Q: Here is the target, a PE domain-containing protein from Actinomycetes: MAEELWLDPDRVASGGRDLASAGKQLGTERSGIGGEVASMSSQRPWGNDDIGQTFEKNYRPIEQQVLLAWEKLGLYVEGLGDAVVDTVRAATESDQHAAVQVERTYRKRS

And here is the starting minibinder: MSREELLRELMEIVERLAAAVNNLADAVADGDATPEDIREAVEDVIEALFDLRRAMRRRRESG

Folding the sequences together gives this model.
Amino acid sequence: MAEELWLDPDRVASGGRDLASAGKQLGTERSGIGGEVASMSSQRPWGNDDIGQTFEKNYRPIEQQVLLAWEKLGLYVEGLGDAVVDTVRAATESDQHAAVQVERTYRKRS
Amino acid sequence: MSREELLRELMEIVERLAAAVNNLADAVADGDATPEDIREAVEDVIEALFDLRRAMRRRRESG
């Protein structure tokens, strides 16, 4: 058990929380700023002349693909981080439970 | 800054955003990527999105 611990549990949990936070931030920015960008682009700020139409043909597919991929990746990255944190938490709670039992046994002398 | 320069900048930023999203997808699929690698890729995506919003706001205000 001790020989198997190549990684500090606190460092592993910290990495997991950073990953979950990054995934959550992706989702937040997708909904907020991503929605704002989509709203602005729907107003065609590049215009409807030949230049604007050429720009839109190149831009629009990229925006759509990016927003779709983004949503899926955010959920996936957040889930990876949560899984890491849950795994470390379970191991930590097992260690704390054992420590508490030893303390209670010692006190029952009186 | 001319209309053509603003539109060129906007296209370059959206292409950088797309590349950042592709890099994140690759890191997620890569069995060797660390959580730090994935976090850095996420930061690149978000930074490009901020740049895209900024550039689009400038284009709207210029047009």

How does it sit?

A: Its two helices lie along a mostly helical surface. Helix 1 covers target Trp46, Phe55, Tyr59, Trp70 and Leu73, while helix 2 runs from target Leu19 past Met40 to the loop at Pro45. All structures and outcomes here come from computation, not from experiment.

Q: The first trial is L10G+M56R. What is the predicted consequence for engagement?

A: Probably far weaker engagement than the start, our baseline. Binder Leu10 originally meets target Phe55, and binder Met56 lies against target Val37, Met40, Ser41 and Tyr59. The variant cannot be placed reliably. Glycine may loosen helix 1 and arginine may bury a charge, but their effects are not separated.

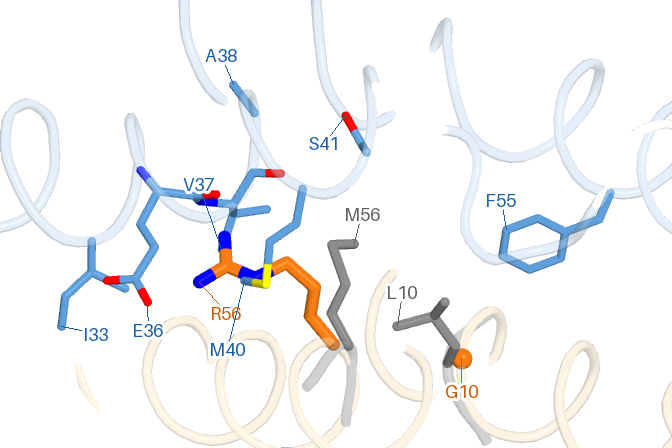
M56R and L10G laid onto the baseline pose near target Val37, Met40 and Phe55, with old side chains gray, new ones orange and target residues blue. Each close-up shows one of several predicted models, with close polar atoms joined by dashes; the text goes by what most predictions agree on, which may be fewer bonds.

Q: Would you expect L7A to help?

A: No, it should hinder engagement greatly. Leu7, on binder helix 1, rests against target Trp46 and Phe55, and with alanine no dependable pose emerges. A methyl group is probably too small to cover those rings.

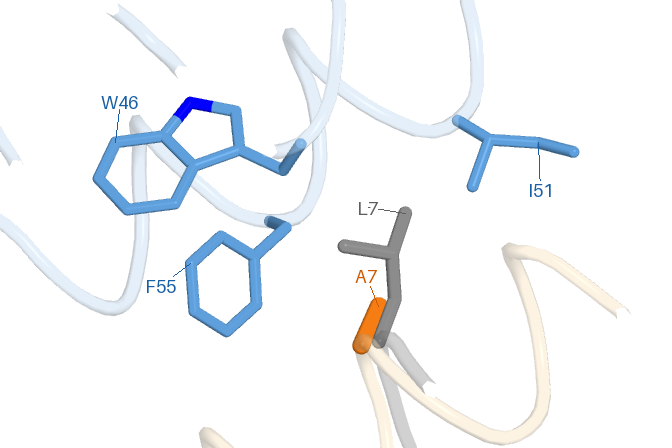
L7A beside target Trp46, Ile51 and Phe55.

Q: Does M56L improve binding, or is it a liability?

A: Neither; it is predicted to be neutral, so methionine stays. Leucine keeps target Val37 and Met40 but gives up Ser41 and Tyr59, while binder Arg53 picks up target Met40. A similarly sized nonpolar side chain seems adequate.

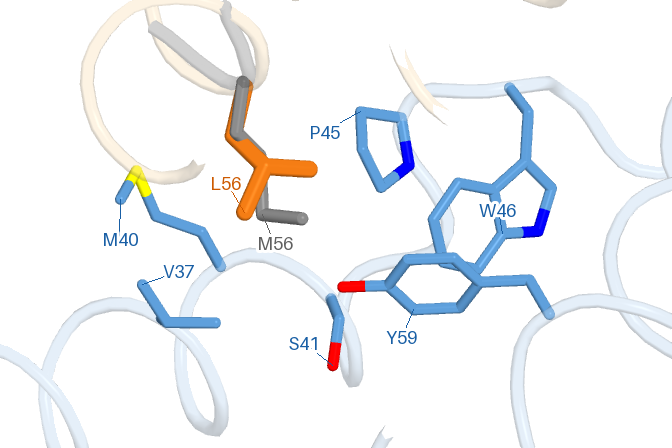
M56L among target Val37, Met40, Ser41 and Tyr59.

Q: Does L7F confer improved recognition?

A: No, predicted recognition worsens. Phenylalanine retains target Trp46 and Phe55 and adds Ile51, so lost contacts are not the explanation. Perhaps a flat ring fits less comfortably than branched leucine.

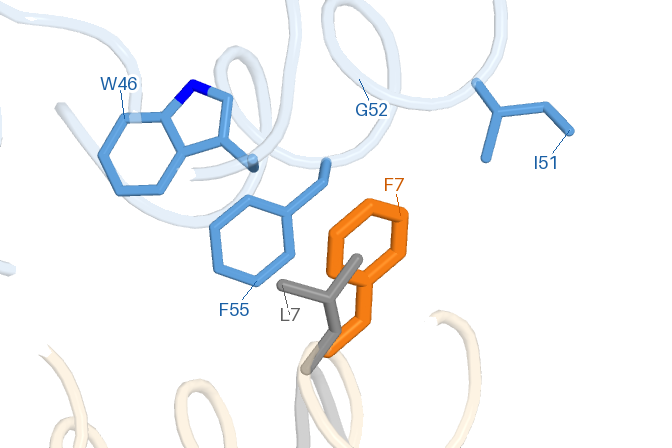
L7F with target Trp46, Ile51 and Phe55.

Q: What do you predict for M11S+V21M?

A: Probably weaker engagement. On helix 1, Met11 spans target Phe55, Asn58 and Tyr59, whereas serine only grazes Phe55. Binder position 21 goes from glancing contacts to resting on target Ala69 and Trp70. The loss at 11 may outweigh that gain, though neither replacement is isolated.

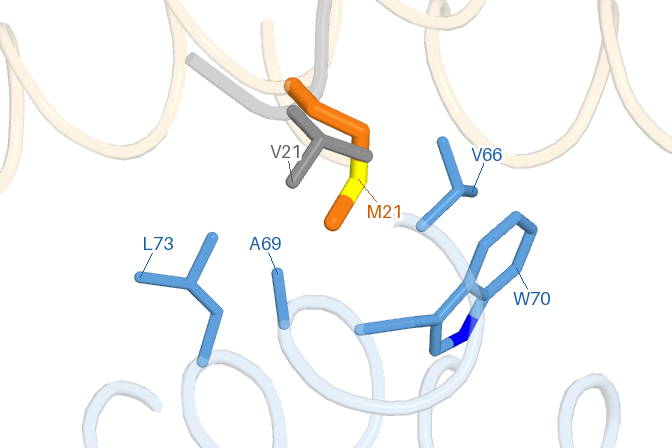
V21M facing target Val66, Ala69, Trp70 and Leu73.

Q: Should V28E+R57K help the binder engage?

A: No, it should hinder engagement severely, and no reliable complex is predicted. In the baseline, binder Val28 touches target Leu73 and Tyr76, and binder Arg57 forms a salt bridge with target Glu36 while leaning on Met40. Glutamate may suit the nonpolar patch poorly, or lysine may be an imperfect substitute for arginine.

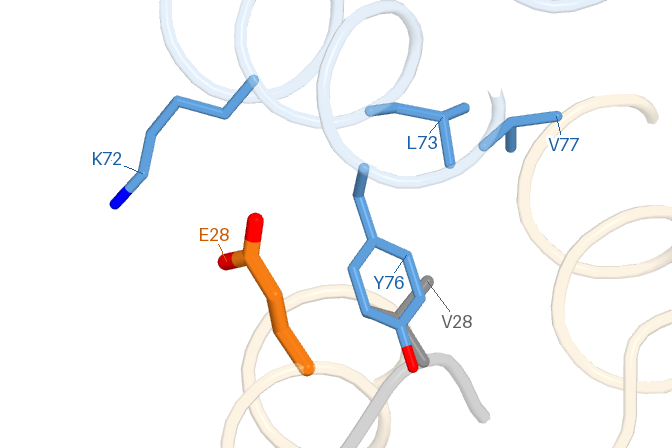
V28E near target Lys72, Leu73 and Tyr76.

Q: Is R59M an improvement or a liability?

A: It greatly improves predicted binding and enters the baseline. Near the end of helix 2, Arg59 touches target Pro45 and hydrogen-bonds to its backbone. Methionine gives up that bond but lies against both Pro45 and Trp46, although binder Met56 loses target Val37. This loop's rings seem to prefer a nonpolar neighbor.

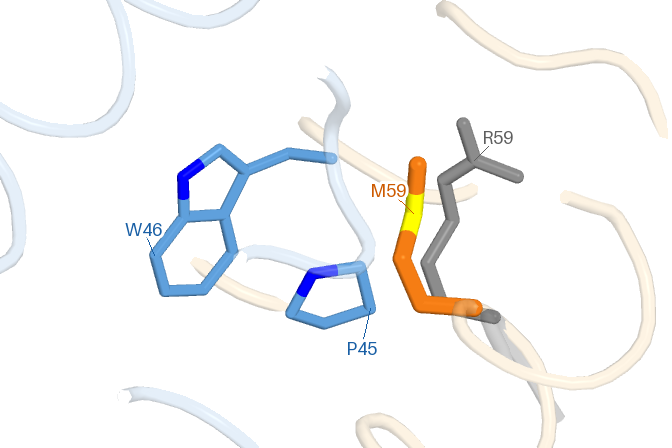
R59M beside target Pro45 and Trp46.

Q: Does V28Y+V45L improve recognition?

A: No, modelled recognition worsens. Binder position 28 keeps target Tyr76 and adds Leu80, while position 45, on helix 2, still meets target Leu26 and Trp70. Both side chains grow, so crowding is possible, but the contacts do not explain the decline.

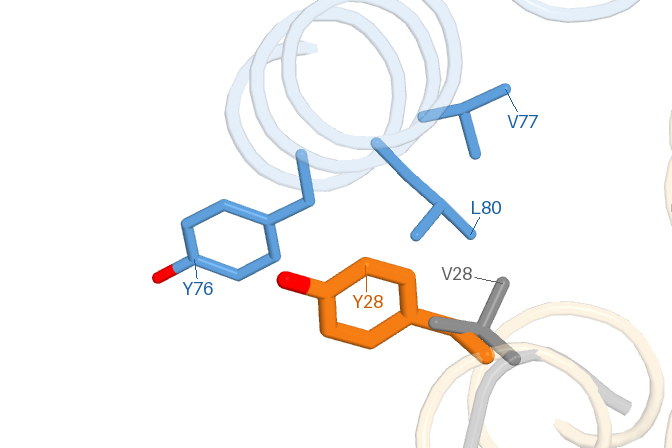
V28Y with target Tyr76, Val77 and Leu80.

Q: What should R60L do to engagement?

A: Probably weaken it. Binder Arg60 rests on target Met40, and leucine also reaches target Gln43 and Pro45. Next door, binder Met59 loses target Trp46. The helix end may settle less favorably, though the cause is unclear.

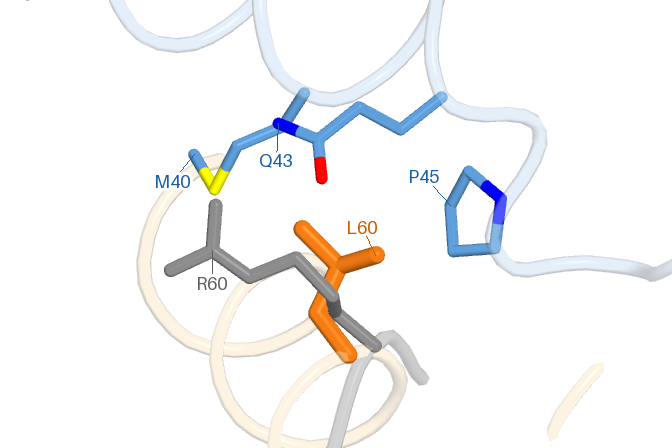
R60L near target Met40, Gln43 and Pro45.

Q: Would you expect R3I+L10Y to help?

A: No, it should hinder engagement greatly. Binder Arg3 hydrogen-bonds to the target's Trp46 backbone, pairs with its Asp49 and touches its Ile51; isoleucine merely brushes Trp46. Binder Tyr10 keeps target Phe55 but trades Trp46 for Tyr59, with a hydrogen bond. Losing arginine's polar anchor is a plausible cause, but the bulkier tyrosine may contribute.

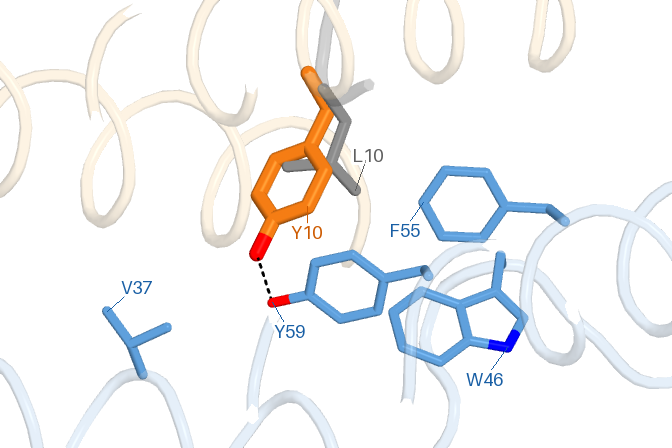
L10Y among target Trp46, Phe55 and Tyr59.

Q: Does M11V+P35V improve binding, or is it a liability?

A: It is a large predicted liability. Binder Val11 keeps target Phe55 but misses Asn58 and Tyr59. Position 35, at the start of helix 2, meets target Gly15 and Leu19 either way. As with serine, this suggests that methionine's reach matters at 11, without isolating it.

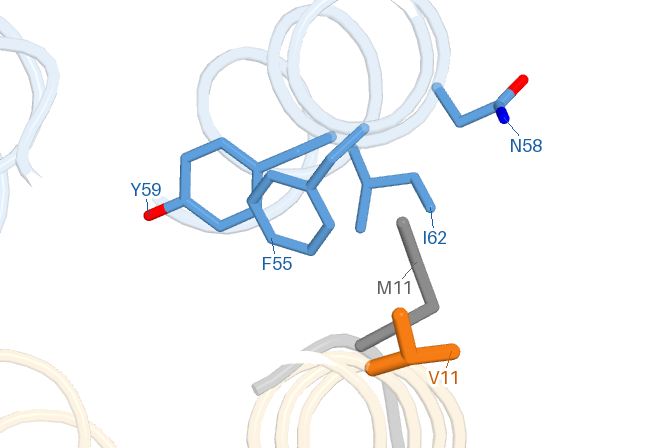
M11V facing target Phe55, Asn58 and Tyr59.

Q: Does L7W+M56A give better recognition?

A: No, predicted recognition is far worse, with no trustworthy pose. In the baseline, target Trp46 touches both binder Leu7 and Met56, and the latter also covers target Met40, Ser41 and Tyr59. Tryptophan could crowd this junction, and alanine could leave a hollow.

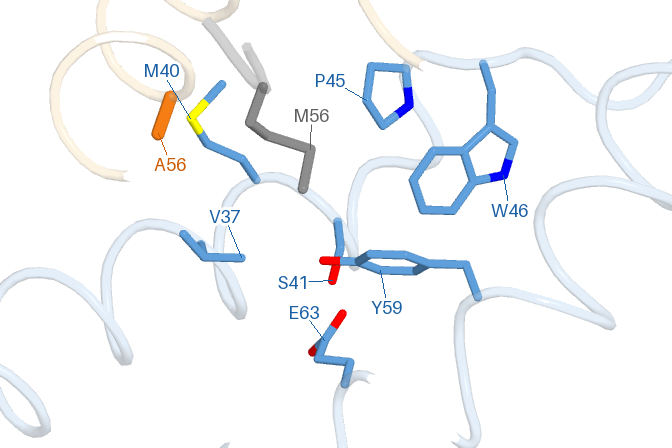
M56A with target Met40, Ser41, Trp46 and Tyr59.

Q: Predict the consequence of L7V+F50N.

A: Probably much weaker engagement. Binder Val7 touches target Ile51 and Phe55 but loses Trp46. On helix 2, Phe50 lies against target Glu29 and Ile33, whereas asparagine scarcely reaches Ile33. The earlier single replacements make position 7 the likelier cause, though both could matter.

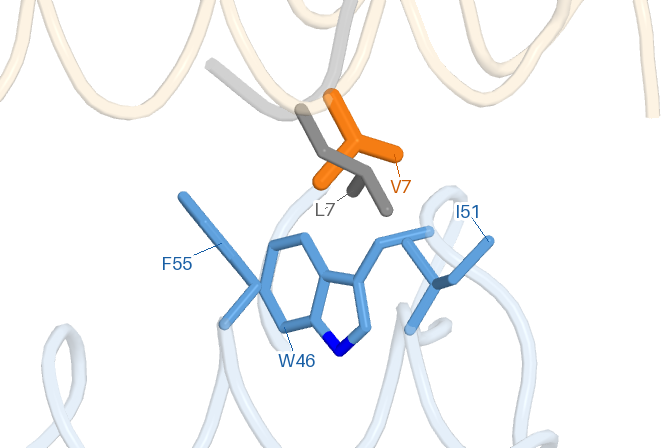
L7V beside target Trp46, Ile51 and Phe55.

Q: Would V21A be expected to help?

A: No, it should hinder engagement sharply. Binder Val21 only skims target Val66, Ala69, Trp70 and Leu73, and alanine skims just Val66. Yet binder Met11 also loses target Asn58 and Tyr59, and binder Leu17 loses target Trp70. Valine may therefore help seat helix 1 despite its light contacts.

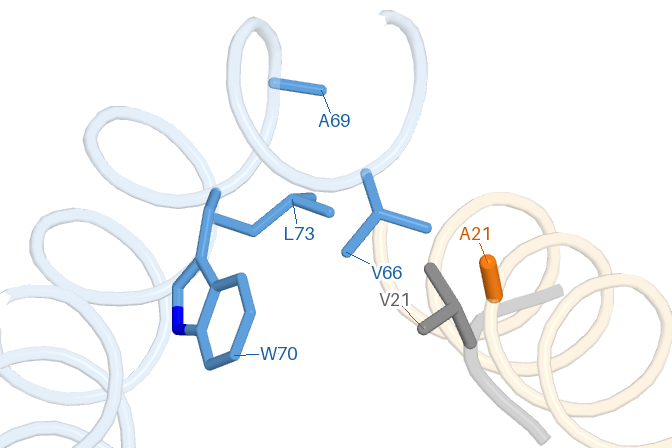
V21A facing target Val66, Ala69, Trp70 and Leu73.

Q: Is V42A+G63Q an improvement or a liability?

A: It improves predicted binding, and both replacements join the baseline. On helix 2, Ala42 keeps target Leu26 and releases Ala22, while binder Leu24 and Ile46 gain contact with that leucine. At the binder's tail, where glycine has no steady partner, Gln63 touches target Pro45 and hydrogen-bonds to its backbone. Closer seating, the new bond or both could be responsible.

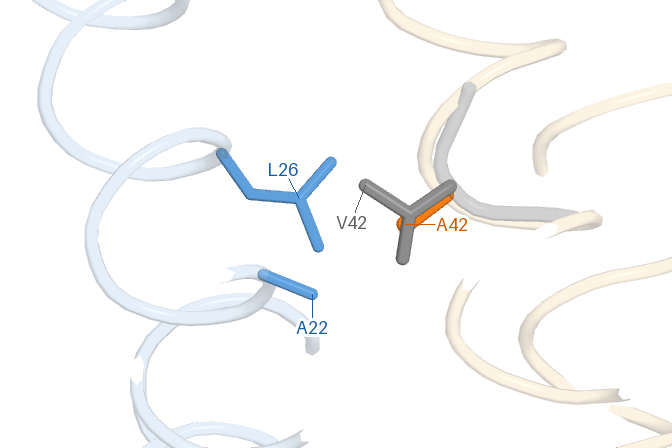
V42A near target Ala22 and Leu26.

Q: Does F50L confer improved recognition?

A: No; predicted recognition is essentially unaffected, so the baseline stands. Leucine keeps target Ile33, but binder positions 49 and 50 both lose target Glu29. The aromatic ring seems dispensable.

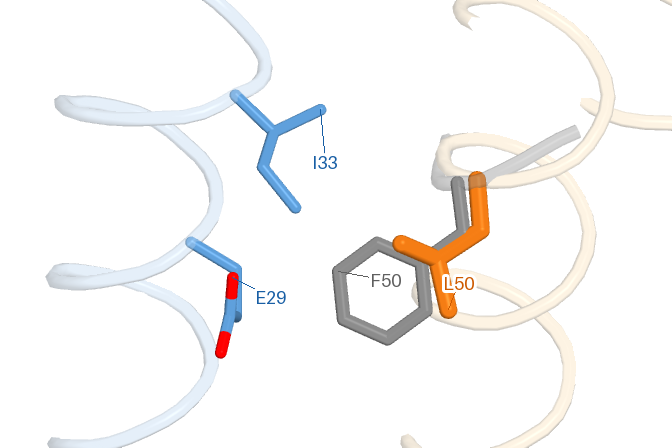
F50L beside target Glu29 and Ile33.

Q: What consequence do you predict for L49G+F50K?

A: Probably stronger engagement, and the pair is carried forward. Binder Leu49 and Phe50 both rest on target Glu29 and Ile33, with the leucine also reaching target Gly34 and Trp70. Their replacements make only faint contacts, while binder Val21 gains target Ala69. Less bulk might let the helices settle, and lysine might complement target Glu29, but no salt bridge appears and the contacts leave the gain largely unexplained.

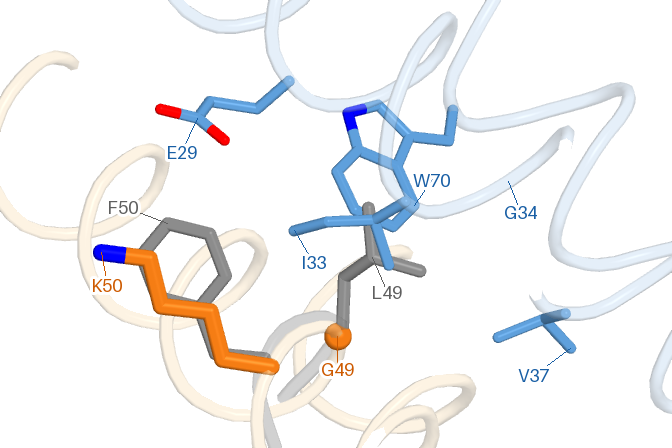
L49G and F50K with target Glu29, Ile33, Gly34 and Trp70.

Q: Would you expect P35I+M59I to help?

A: No, predicted engagement seems unaffected, and neither is kept. Binder Ile35 meets target Gly15 and Leu19, as proline does. Binder Ile59 keeps target Pro45 but loses Trp46, hinting that nonpolar character matters more at 59 than that particular contact.

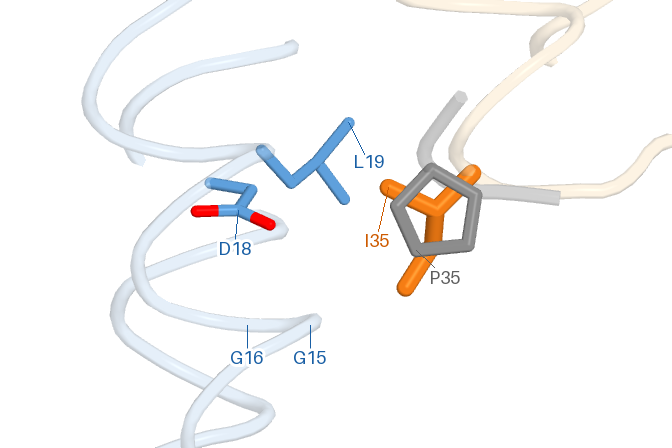
P35I near target Gly15 and Leu19.

Q: Which design is best overall?

A: The one carrying V42A+L49G+F50K+R59M+G63Q, which has a confidently modelled interface and is predicted to bind far better than the start: MSREELLRELMEIVERLAAAVNNLADAVADGDATPEDIREAAEDVIEAGKDLRRAMRRMRESQ

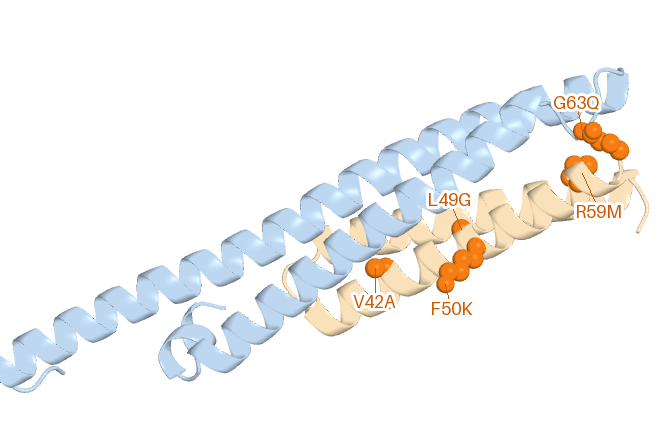
The whole final complex, with the target pale blue, the binder pale orange and side chains that differ from the start as orange spheres.

Q: What does this target want from a binder?

A: The predictions favor well-sized nonpolar side chains on helix 1: leucine at 7 against target Trp46 and Phe55, and valine rather than alanine at 21. Paired trials also support keeping binder Arg3, Leu10, Met11 and Val28, with less certainty.

On helix 2, they favor methionine or leucine at 56, a nonpolar residue at 59 beside target Pro45, and arginine over leucine at 60. Binder Arg53 and Arg57 retain salt bridges to target Glu36. The binder's Ala42 with Gln63, and its Gly49 with Lys50, are supported only as pairs.

The predictions argue against shrinking or enlarging position 7 and, more tentatively, against shortening 11 or putting charge at 28 or 56. Extra contacts alone are a poor guide, since several variants gain them and are still predicted to bind worse.